# Antibody recognition of ribosomal protein uL24

The target was the bacterial large ribosomal subunit protein uL24: MSQSSNKFKVKKGDKVVVLSGKDRGKTGVVEQVLREKSRVIVEGVNIVKRHTKARPPANPQQASRNQQTGGVIEKAAAIHVSNVAVVSPASGKPTRVGFRFEDGRKVRVARRDSVDLDETKKTK

The starting antibody Fv, numbered sequentially along each chain, was: VH: QVQLVQSGAEVKKPGASVKVSCKGSGYTFTDFGYHWVRQAPGQRLEWIGEISPGVLITKYNQKFKGRVTLTVDISASTAYMELSSLRSEDTAVYYCARLAPTIGFDIWGQGTLVTVSS VL: DVVMTQSPLSLPVTPGEPASISCRSSQSLLNEFGLQDLNWYLQKPGQSPQLLIYGASLRFSGVPDRFSGSGSGTDFTLKISRVEAEDVGVYYCMQDFQSPFTFGQGTKVEIK

Here is the predicted structure of the unmutated complex.
């Protein structure tokens, strides 16, 4: 793994706000980061319906019972990372992400208020 | 049920201090910031300051600098506002409100009347 | 400090008729992410304020669709398409763009 994790400004677990589109102004927690496509999946945002197909029964004896079912599920679809902003835990406002060093590691900070965005051990 | 419940009304003399409590229930207390807003009789709402219990950062309206202290007791899910050196013009209803991130003050306490009179 | 100016300050209305409230800020409330840091609150008689609109135009959960917000930058409007008796009270705009957060003077809406 060359350098990918230290370059990403948005991580799983971040609270973000949607900046454009039908979900503009909605907030949610990042469930997944799709680095290759520069997209994220955010809980409760970009909900789409997906139709599942009924499957034929594997056993011919069950075919007369019509045991297979199709359905509709709702799930969050990915959105491009440029359409979200990280929300500062201090101010509750969107912020750009900066970095500081601690023991040779990059730690993400909210540029708005200099609050750490990565977990620290010494909170009050 | 999500709510903020404030301490009862107070009557104070000029020069005294008052400490108003604001207890949150029905949610995770540290997920929100807590703001204090007052309303003198017939006047607009006036923001006093904020405290973010998860990171323990405070901000104050400079109008109240040196007289207001905001604190939290996380184990009791309670925010506090203390206002010192009270004057008659501090007579107001004092509200606490939680800040829903990127939204606004989605839950308010019932208000606490503080009366300052000689 | 950002100065918030509302007009009118008093708005008597006939039930079922529309109402419109203007709010102007002394500086732009458009943040660097393209969102407007402008909220609307209603304070009914004897009650705490309640959130109606955030982000200048986004209706808070449970707020009837007769309420709508619009505007950008420095000029904002709250509209009530058909005023109902329960809509009486004082309407405040508020900026949360920068500290200290500031409110408009309020617009008292009452039935005439």
């Amino acid at each position: 793994m060359s350098q990918s994790s230290n370059k990403f400004k948005v991580k799983k677990g971040d609270k973000v706000v949607v900046l454009s589109g039908k979900d503009r102004g909605k907030t949610g927690v990042v469930e997944q980061v799709l680095r290759e496509k520069s997209r994220v999946i955010v809980e409760g945002v970009n909900i789409v319906k997906r139709h599942t197909k009924a499957r034929p029964p594997a056993n011919p004896q069950q075919a007369s019972r019509n045991q297979q079912t199709g359905g509709v599920i709702e799930k969050a679809a990915a959105i491009h990372v440029s359409n979200v902003a990280v929300v500062s835990p201090a101010s509750g406002k969107p912020t750009r992400v900066g970095f500081r060093f601690e023991d040779g590691r990059k730690v993400r900070v909210a540029r708005r208020d200099s609050v750490d965005l990565d977990e620290t051990k010494k909170t009050k | 049920q999500v709510q903020l419940v404030q301490s009862g009304a107070e009557v104070k003399k000029p020069g005294a201090s008052v400490k108003v409590s604001c207890k949150g229930s029905g949610y995770t207390f540290t997920d929100f910031g807590y703001h204090w807003v007052r309303q003198a009789p017939g006047q607009r709402l006036e923001w006093i300051g904020e405290i973010s219990p998860g990171v323990l950062i405070t901000k104050y309206n400079q109008k109240f600098k040196g007289r207001v202290t905001l604190t939290v007791d996380i184990s009791a899910s309670t925010a506090y506002m203390e206002l010192s050196s009270l004057r008659s013009e501090d007579t107001a209803v004092y509200y606490c409100a939680r800040l829903a991130p990127t939204i606004g003050f989605d839950i308010w306490g019932q208000g606490t009347l503080v009366t300052v009179s000689s | 400090d950002v100065v918030m100016t509302q007009s009118p300050l008093s708005l008597p209305v006939t039930p079922g008729e529309p109402a419109s409230i203007s709010c102007r800020s002394s500086q732009s409330l458009l943040n660097e992410f393209g969102l407007q840091d402008l909220n609307w609150y209603l304070q009914k008689p004897g009650q705490s304020p309640q959130l109606l609109i955030y982000g200048a135009s986004l209706r808070f959960s449970g707020v009837p669709d007769r309420f709508s917000g619009s505007g950008s930058g420095t000029d904002f409007t709250l509209k009530i398409s058909r005023v109902e008796a329960e809509d009486v009270g004082v309407y405040y705009c508020m900026q949360d763009f920068q500290s200290p957060f500031t409110f408009g003077q309020g617009t008292k809406v009452e039935i005439k």

All structures and binding effects described here were predicted by computation, and none was measured.

## CDR-H3 and CDR-L2

The first design combined VH Pro101Ala with VL Leu58Asn. The proline had rested against target Lys15 and Gly92, while the leucine had grazed target Arg24 and Gly25. The pair was computed to be about neutral, so the starting antibody remained the template, the best design so far and the basis for the next.

VH Ala101 met target Val17. Its neighbor VH Thr102 gained target Pro94 but lost Thr27, Val87 and a backbone hydrogen bond to Gly92, suggesting an exchange of contacts with little net effect.

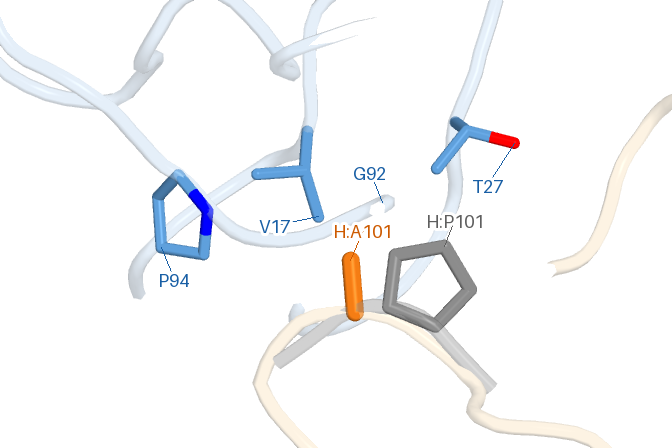
VH Pro101Ala, with the old binder laid onto the new pose, shows the old side chain in gray, the new in orange, and target Val17, Thr27, Gly92 and Pro94 in blue. Only one of the repeated predictions is pictured each time, with dashes for its possible hydrogen bonds; the text follows the consensus of the predictions, so the two can differ.

## CDR-L1 and the nearby framework

VL Phe33Met was paired with the framework mutation VL Tyr54Phe. The phenylalanine had covered a patch formed by target Leu19, Ala85, Pro94, Thr95 and Arg96, whereas the tyrosine had only brushed target Gly25. The result was a large predicted loss. No reliable bound structure emerged. A flexible methionine may have replaced the broad ring poorly, but the two mutations could not be separated.

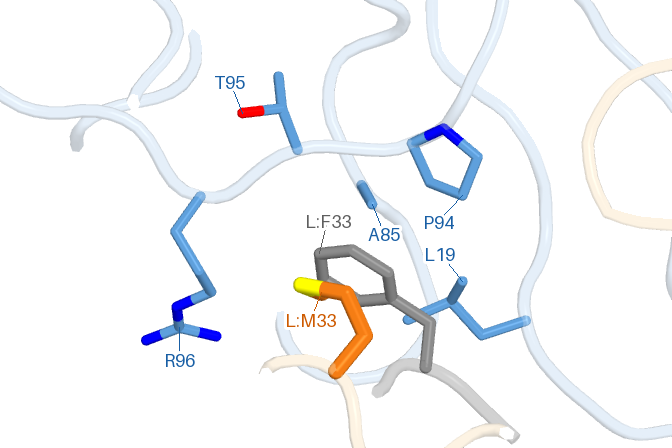
VL Phe33Met is shown with target Leu19, Ala85, Pro94, Thr95 and Arg96.

VL Asp37Tyr replaced an aspartate that had formed a salt bridge with target Lys93. This mutation alone was predicted to destabilize the complex severely, and the antibody could not be placed with confidence. Losing the negative charge opposite the lysine, adding a bulky ring, or both could have been responsible.

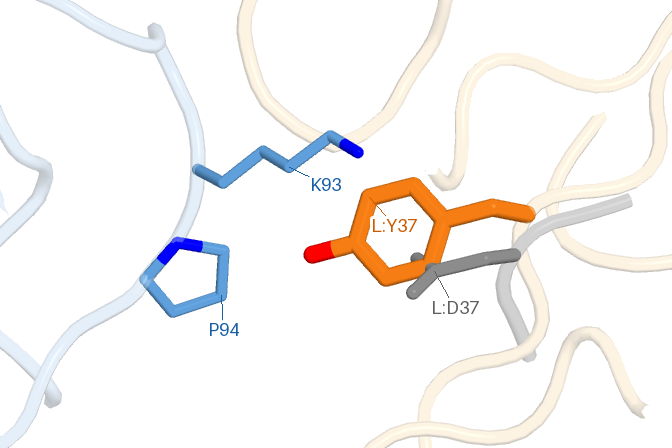
VL Asp37Tyr is shown with target Lys93 and Pro94.

VL Phe33Thr and VL Tyr54His changed the ring on the target's Leu19 and Pro94 patch and the tyrosine near target Gly25. The design came out far behind in the prediction. Its binding geometry was uncertain. A small, polar threonine would probably have covered little of the patch, although the histidine may also have contributed.

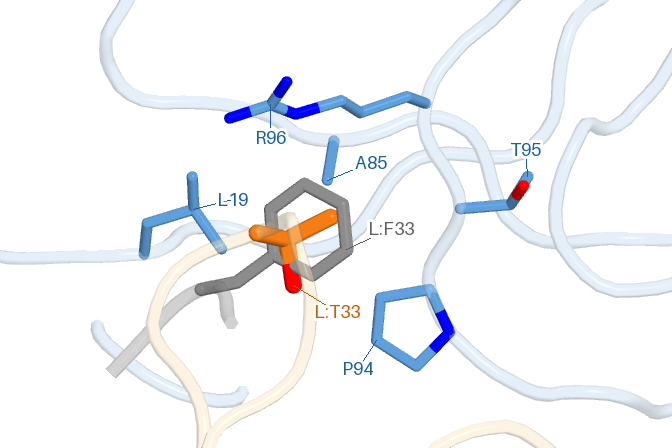
VL Phe33Thr appears beside target Leu19, Ala85, Pro94, Thr95 and Arg96.

## CDR-H2 and the surrounding loops

VH Pro53Glu and VH Gly54Thr altered adjacent residues that had made no persistent contact with the target. Together they were computed to be strongly unfavorable. There was no dependable model of the complex, and contacts did not explain the result. Because proline and glycine have unusual backbone preferences, a change in loop shape was a plausible cause.

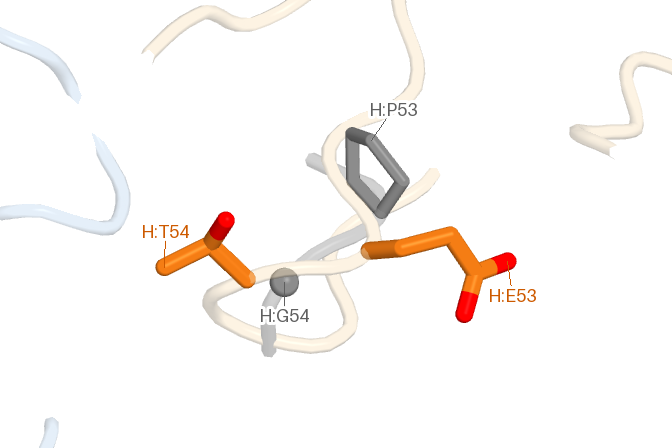
VH Pro53Glu and VH Gly54Thr are shown with no target residue close enough to draw.

The next design joined VH Gly54Leu, at the noncontacting glycine, to VL Phe33Leu, at the ring spanning target Leu19 through to the Pro94 loop. It was expected to be a weaker binder than the template.

VH Leu54 found no lasting partner. VL Leu33 kept target Ala85, Pro94 and Thr95 but lost Leu19 and Arg96. Among other shifts, VL Glu32 lost its salt bridge to target Arg96, while VL Asp37 gained one to target Arg112. Incomplete coverage of the patch was a likely factor, though neither mutation was tested alone.

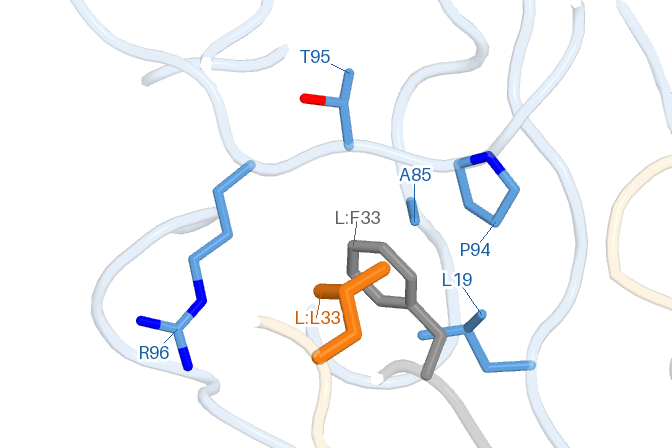
VL Phe33Leu is drawn with target Leu19, Ala85, Pro94, Thr95 and Arg96.

VH Gly54Ala was then combined with VL Leu58Asn, replacing the same glycine and the leucine that had skimmed target Arg24 and Gly25. The design came out ahead in the prediction, and both mutations entered the template.

VH Ala54 lay in marginal contact with target Pro89, as did VL Asn58 with target Arg24. Elsewhere, the VH Asp31 backbone gained a hydrogen bond to target Lys15, VH Leu99 met target Lys93, and VH Ser52 moved its hydrogen bond from the backbone of target Ala90 to that of Pro89. CDR-H3 gave up contacts with target Lys15 and Thr27. The benefit may have come from this resettling and could not be assigned to either mutation.

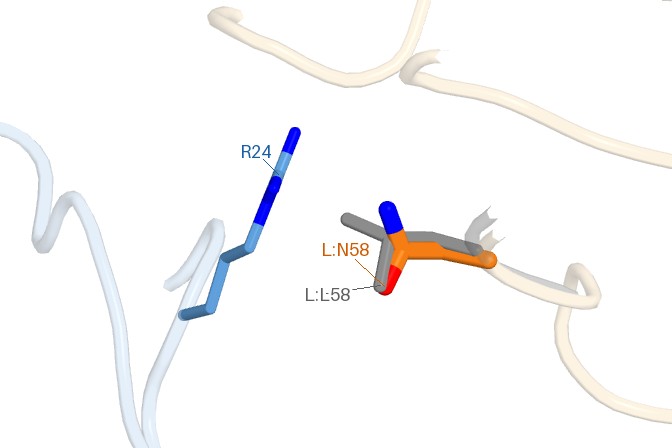
VL Leu58Asn is shown near target Arg24, with the old binder laid onto the new pose.

VH Asp31Arg and VH Ser52Thr changed the aspartate whose backbone bonded to target Lys15 and the serine that engaged target Pro89 and Ala90. The pair was computed to be unfavorable. VH Arg31 held no stable contact, and VH Thr52 bonded to the backbone of target Ala90. Some packing was gained, but VH Val55, VH Ile57 and VH Leu99 lost target Pro89, Ala90 and Lys93, respectively. The earlier resettling appeared partly reversed, perhaps through crowding by threonine or repulsion between arginine and target Lys15.

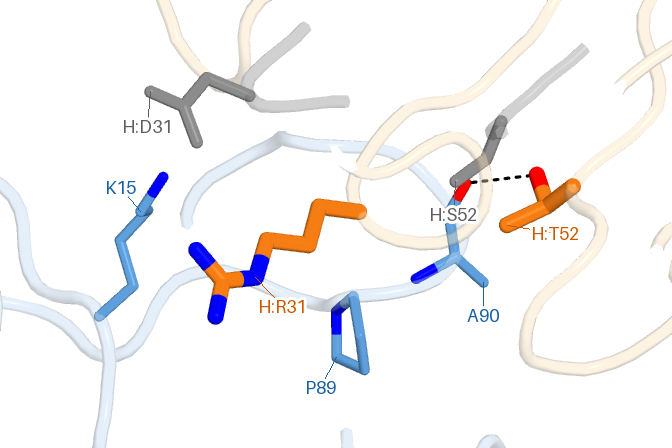
VH Ser52Thr and VH Asp31Arg appear with target Lys15, Pro89 and Ala90.

## Around target Arg24 and Lys93

VL Leu35Trp replaced a leucine lying against target Arg24, and the accompanying VL Asp96Tyr replaced an aspartate that held target Lys93 by a salt bridge and a backbone hydrogen bond. The outcome was a predicted loss.

The tryptophan spread across target Val17, Arg24, Gly25 and Pro94. The tyrosine kept the backbone bond and leaned on the lysine, but could not pair with its charge. The added surface may have failed to repay the lost salt bridge, or the tryptophan may itself have fitted poorly.

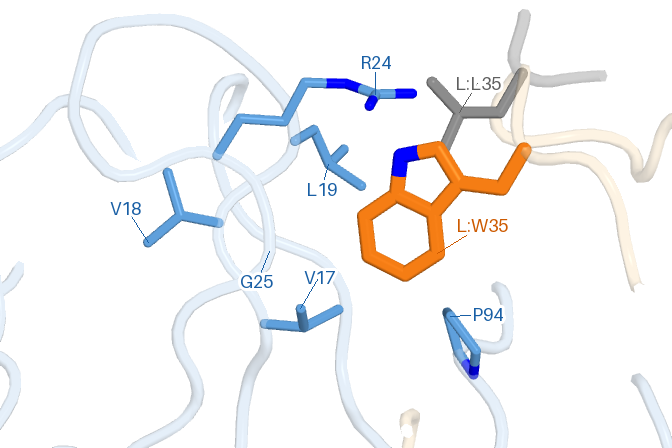
VL Leu35Trp is shown among target Val17, Val18, Leu19, Arg24, Gly25 and Pro94.

VH Thr102Ile changed a CDR-H3 threonine that had touched target Val17 and Pro94. It was predicted to stabilize the complex and was carried into the template.

Isoleucine retained those partners and added target Leu19 and Gly25. Nearby, VL Tyr54 and VL Asn58 formed hydrogen bonds to target Arg24. Isoleucine shares threonine's branching near the backbone but is longer and lacks the hydroxyl, which probably suited this largely nonpolar surface.

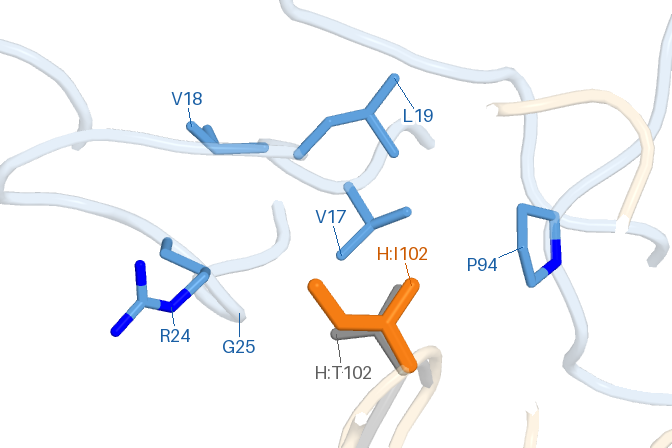
VH Thr102Ile is shown among target Val17, Val18, Leu19, Arg24, Gly25 and Pro94.

## The target loop at Pro89 and Ala90

VH Val55Trp enlarged a residue that had sat against target Pro89 and Ala90. The design came out behind in the prediction. The tryptophan retained only target Pro89, suggesting that compact valine followed the contour of this loop better than a large, flat ring.

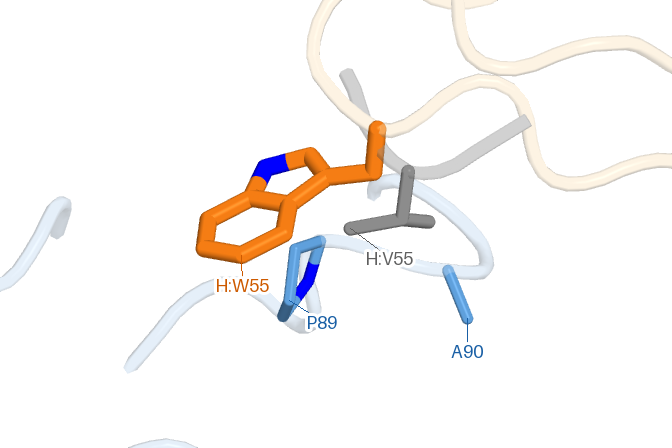
VH Val55Trp is drawn beside target Pro89 and Ala90.

VH Ile57Pro was combined with VL Leu35Tyr. The isoleucine had packed against target Ala90, and in this template the leucine only grazed target Leu19. The design was expected to be a much weaker binder.

The tyrosine gained packing and a hydrogen bond to the backbone of target Leu19. However, the proline scarcely reached target Ala90, and VH Ser52 also lost its packing there. Proline may have distorted CDR-H2, although its effect was not isolated.

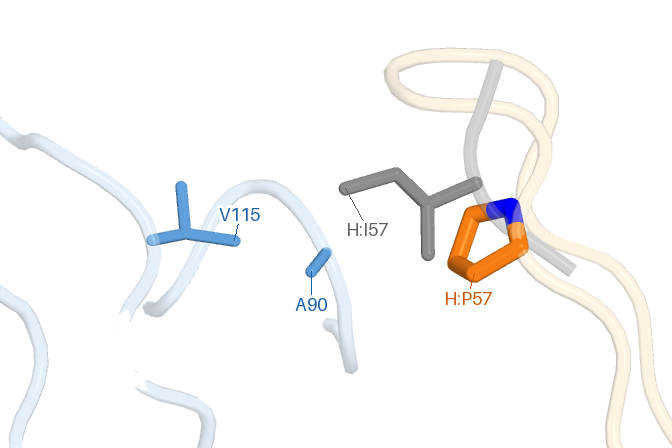
VH Ile57Pro is drawn beside target Ala90 and Val115.

## VL contacts near target Leu19 and Arg24

VL Phe33Ala and VL Leu35Tyr changed the ring covering the target's Pro94 patch and the leucine at the fringe of target Leu19. The combination was computed to be highly unfavorable. Alanine made no sustained contact, tyrosine merely brushed target Arg24, and the VL Glu32 backbone lost its hydrogen bond to target Arg96. Uncovering the patch was the likeliest explanation, though VL Leu35Tyr had now appeared in two large predicted losses and could have shared the cost.

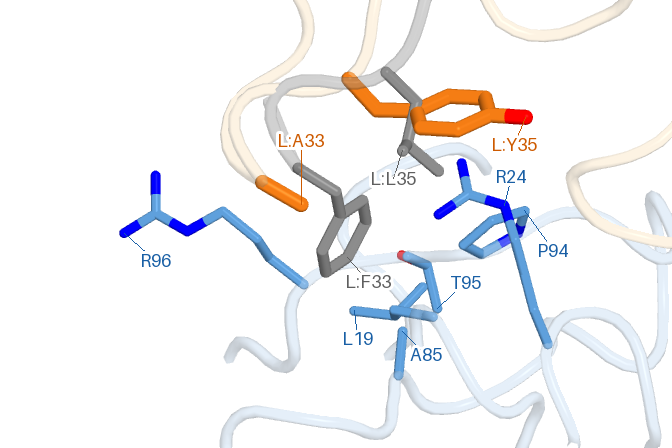
VL Phe33Ala and VL Leu35Tyr appear with target Leu19, Arg24, Ala85, Pro94, Thr95 and Arg96.

VL Asn58Ser shortened a residue that had both packed against and hydrogen-bonded to target Arg24. The prediction was essentially unchanged, and the template was kept. Serine made only glancing contact with the arginine, and VL Tyr54 lost its bond to it as well. These polar interactions apparently added little, perhaps because water could satisfy the same groups.

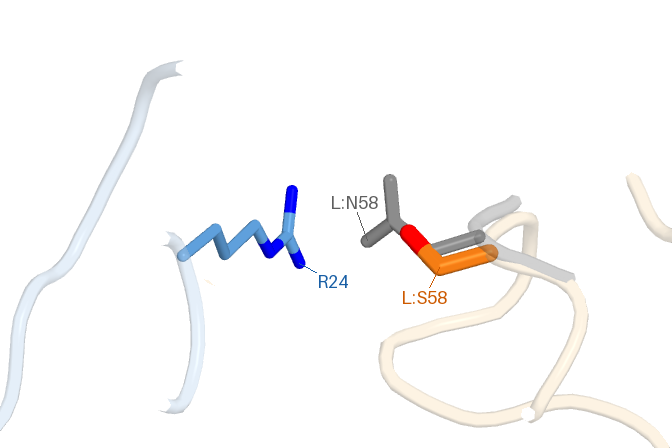
VL Asn58Ser is shown next to target Arg24.

## The interface as a whole

The best design carried VH Gly54Ala, VH Thr102Ile and VL Leu58Asn. It came out far ahead of the starting antibody in the prediction, with a confidently modelled interface.

Its sequence was: VH: QVQLVQSGAEVKKPGASVKVSCKGSGYTFTDFGYHWVRQAPGQRLEWIGEISPAVLITKYNQKFKGRVTLTVDISASTAYMELSSLRSEDTAVYYCARLAPIIGFDIWGQGTLVTVSS VL: DVVMTQSPLSLPVTPGEPASISCRSSQSLLNEFGLQDLNWYLQKPGQSPQLLIYGASNRFSGVPDRFSGSGSGTDFTLKISRVEAEDVGVYYCMQDFQSPFTFGQGTKVEIK

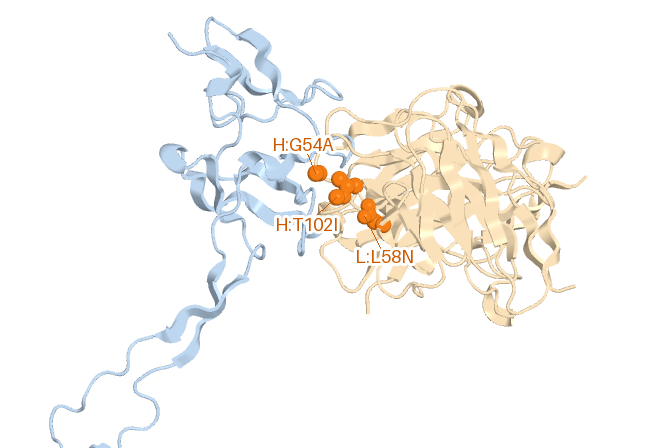
The final complex is shown with the target in pale blue, the binder in pale orange, and side chains that differ from the start as orange spheres.

The predictions favored nonpolar coverage around target Leu19 and Pro94, with isoleucine at VH 102 and phenylalanine at VL 33. The isoleucine was supported by a single mutation, whereas every replacement of the phenylalanine lost ground in the company of a second change. Near target Lys93, aspartate was preferred to tyrosine at VL 37 and, less certainly, at VL 96, although only the latter showed a salt bridge in the final model.

Along target Pro89 and Ala90, the favored CDR-H2 had serine at VH 52 for backbone hydrogen bonding, proline at VH 53, a small residue at VH 54, and branched aliphatic side chains at VH 55 and VH 57. VL 58 accepted either asparagine or serine. The predictions argued against adding bulk or a new proline to CDR-H2, shrinking the VL 33 ring, and trading the acidic partners of target Lys93 for aromatic surface.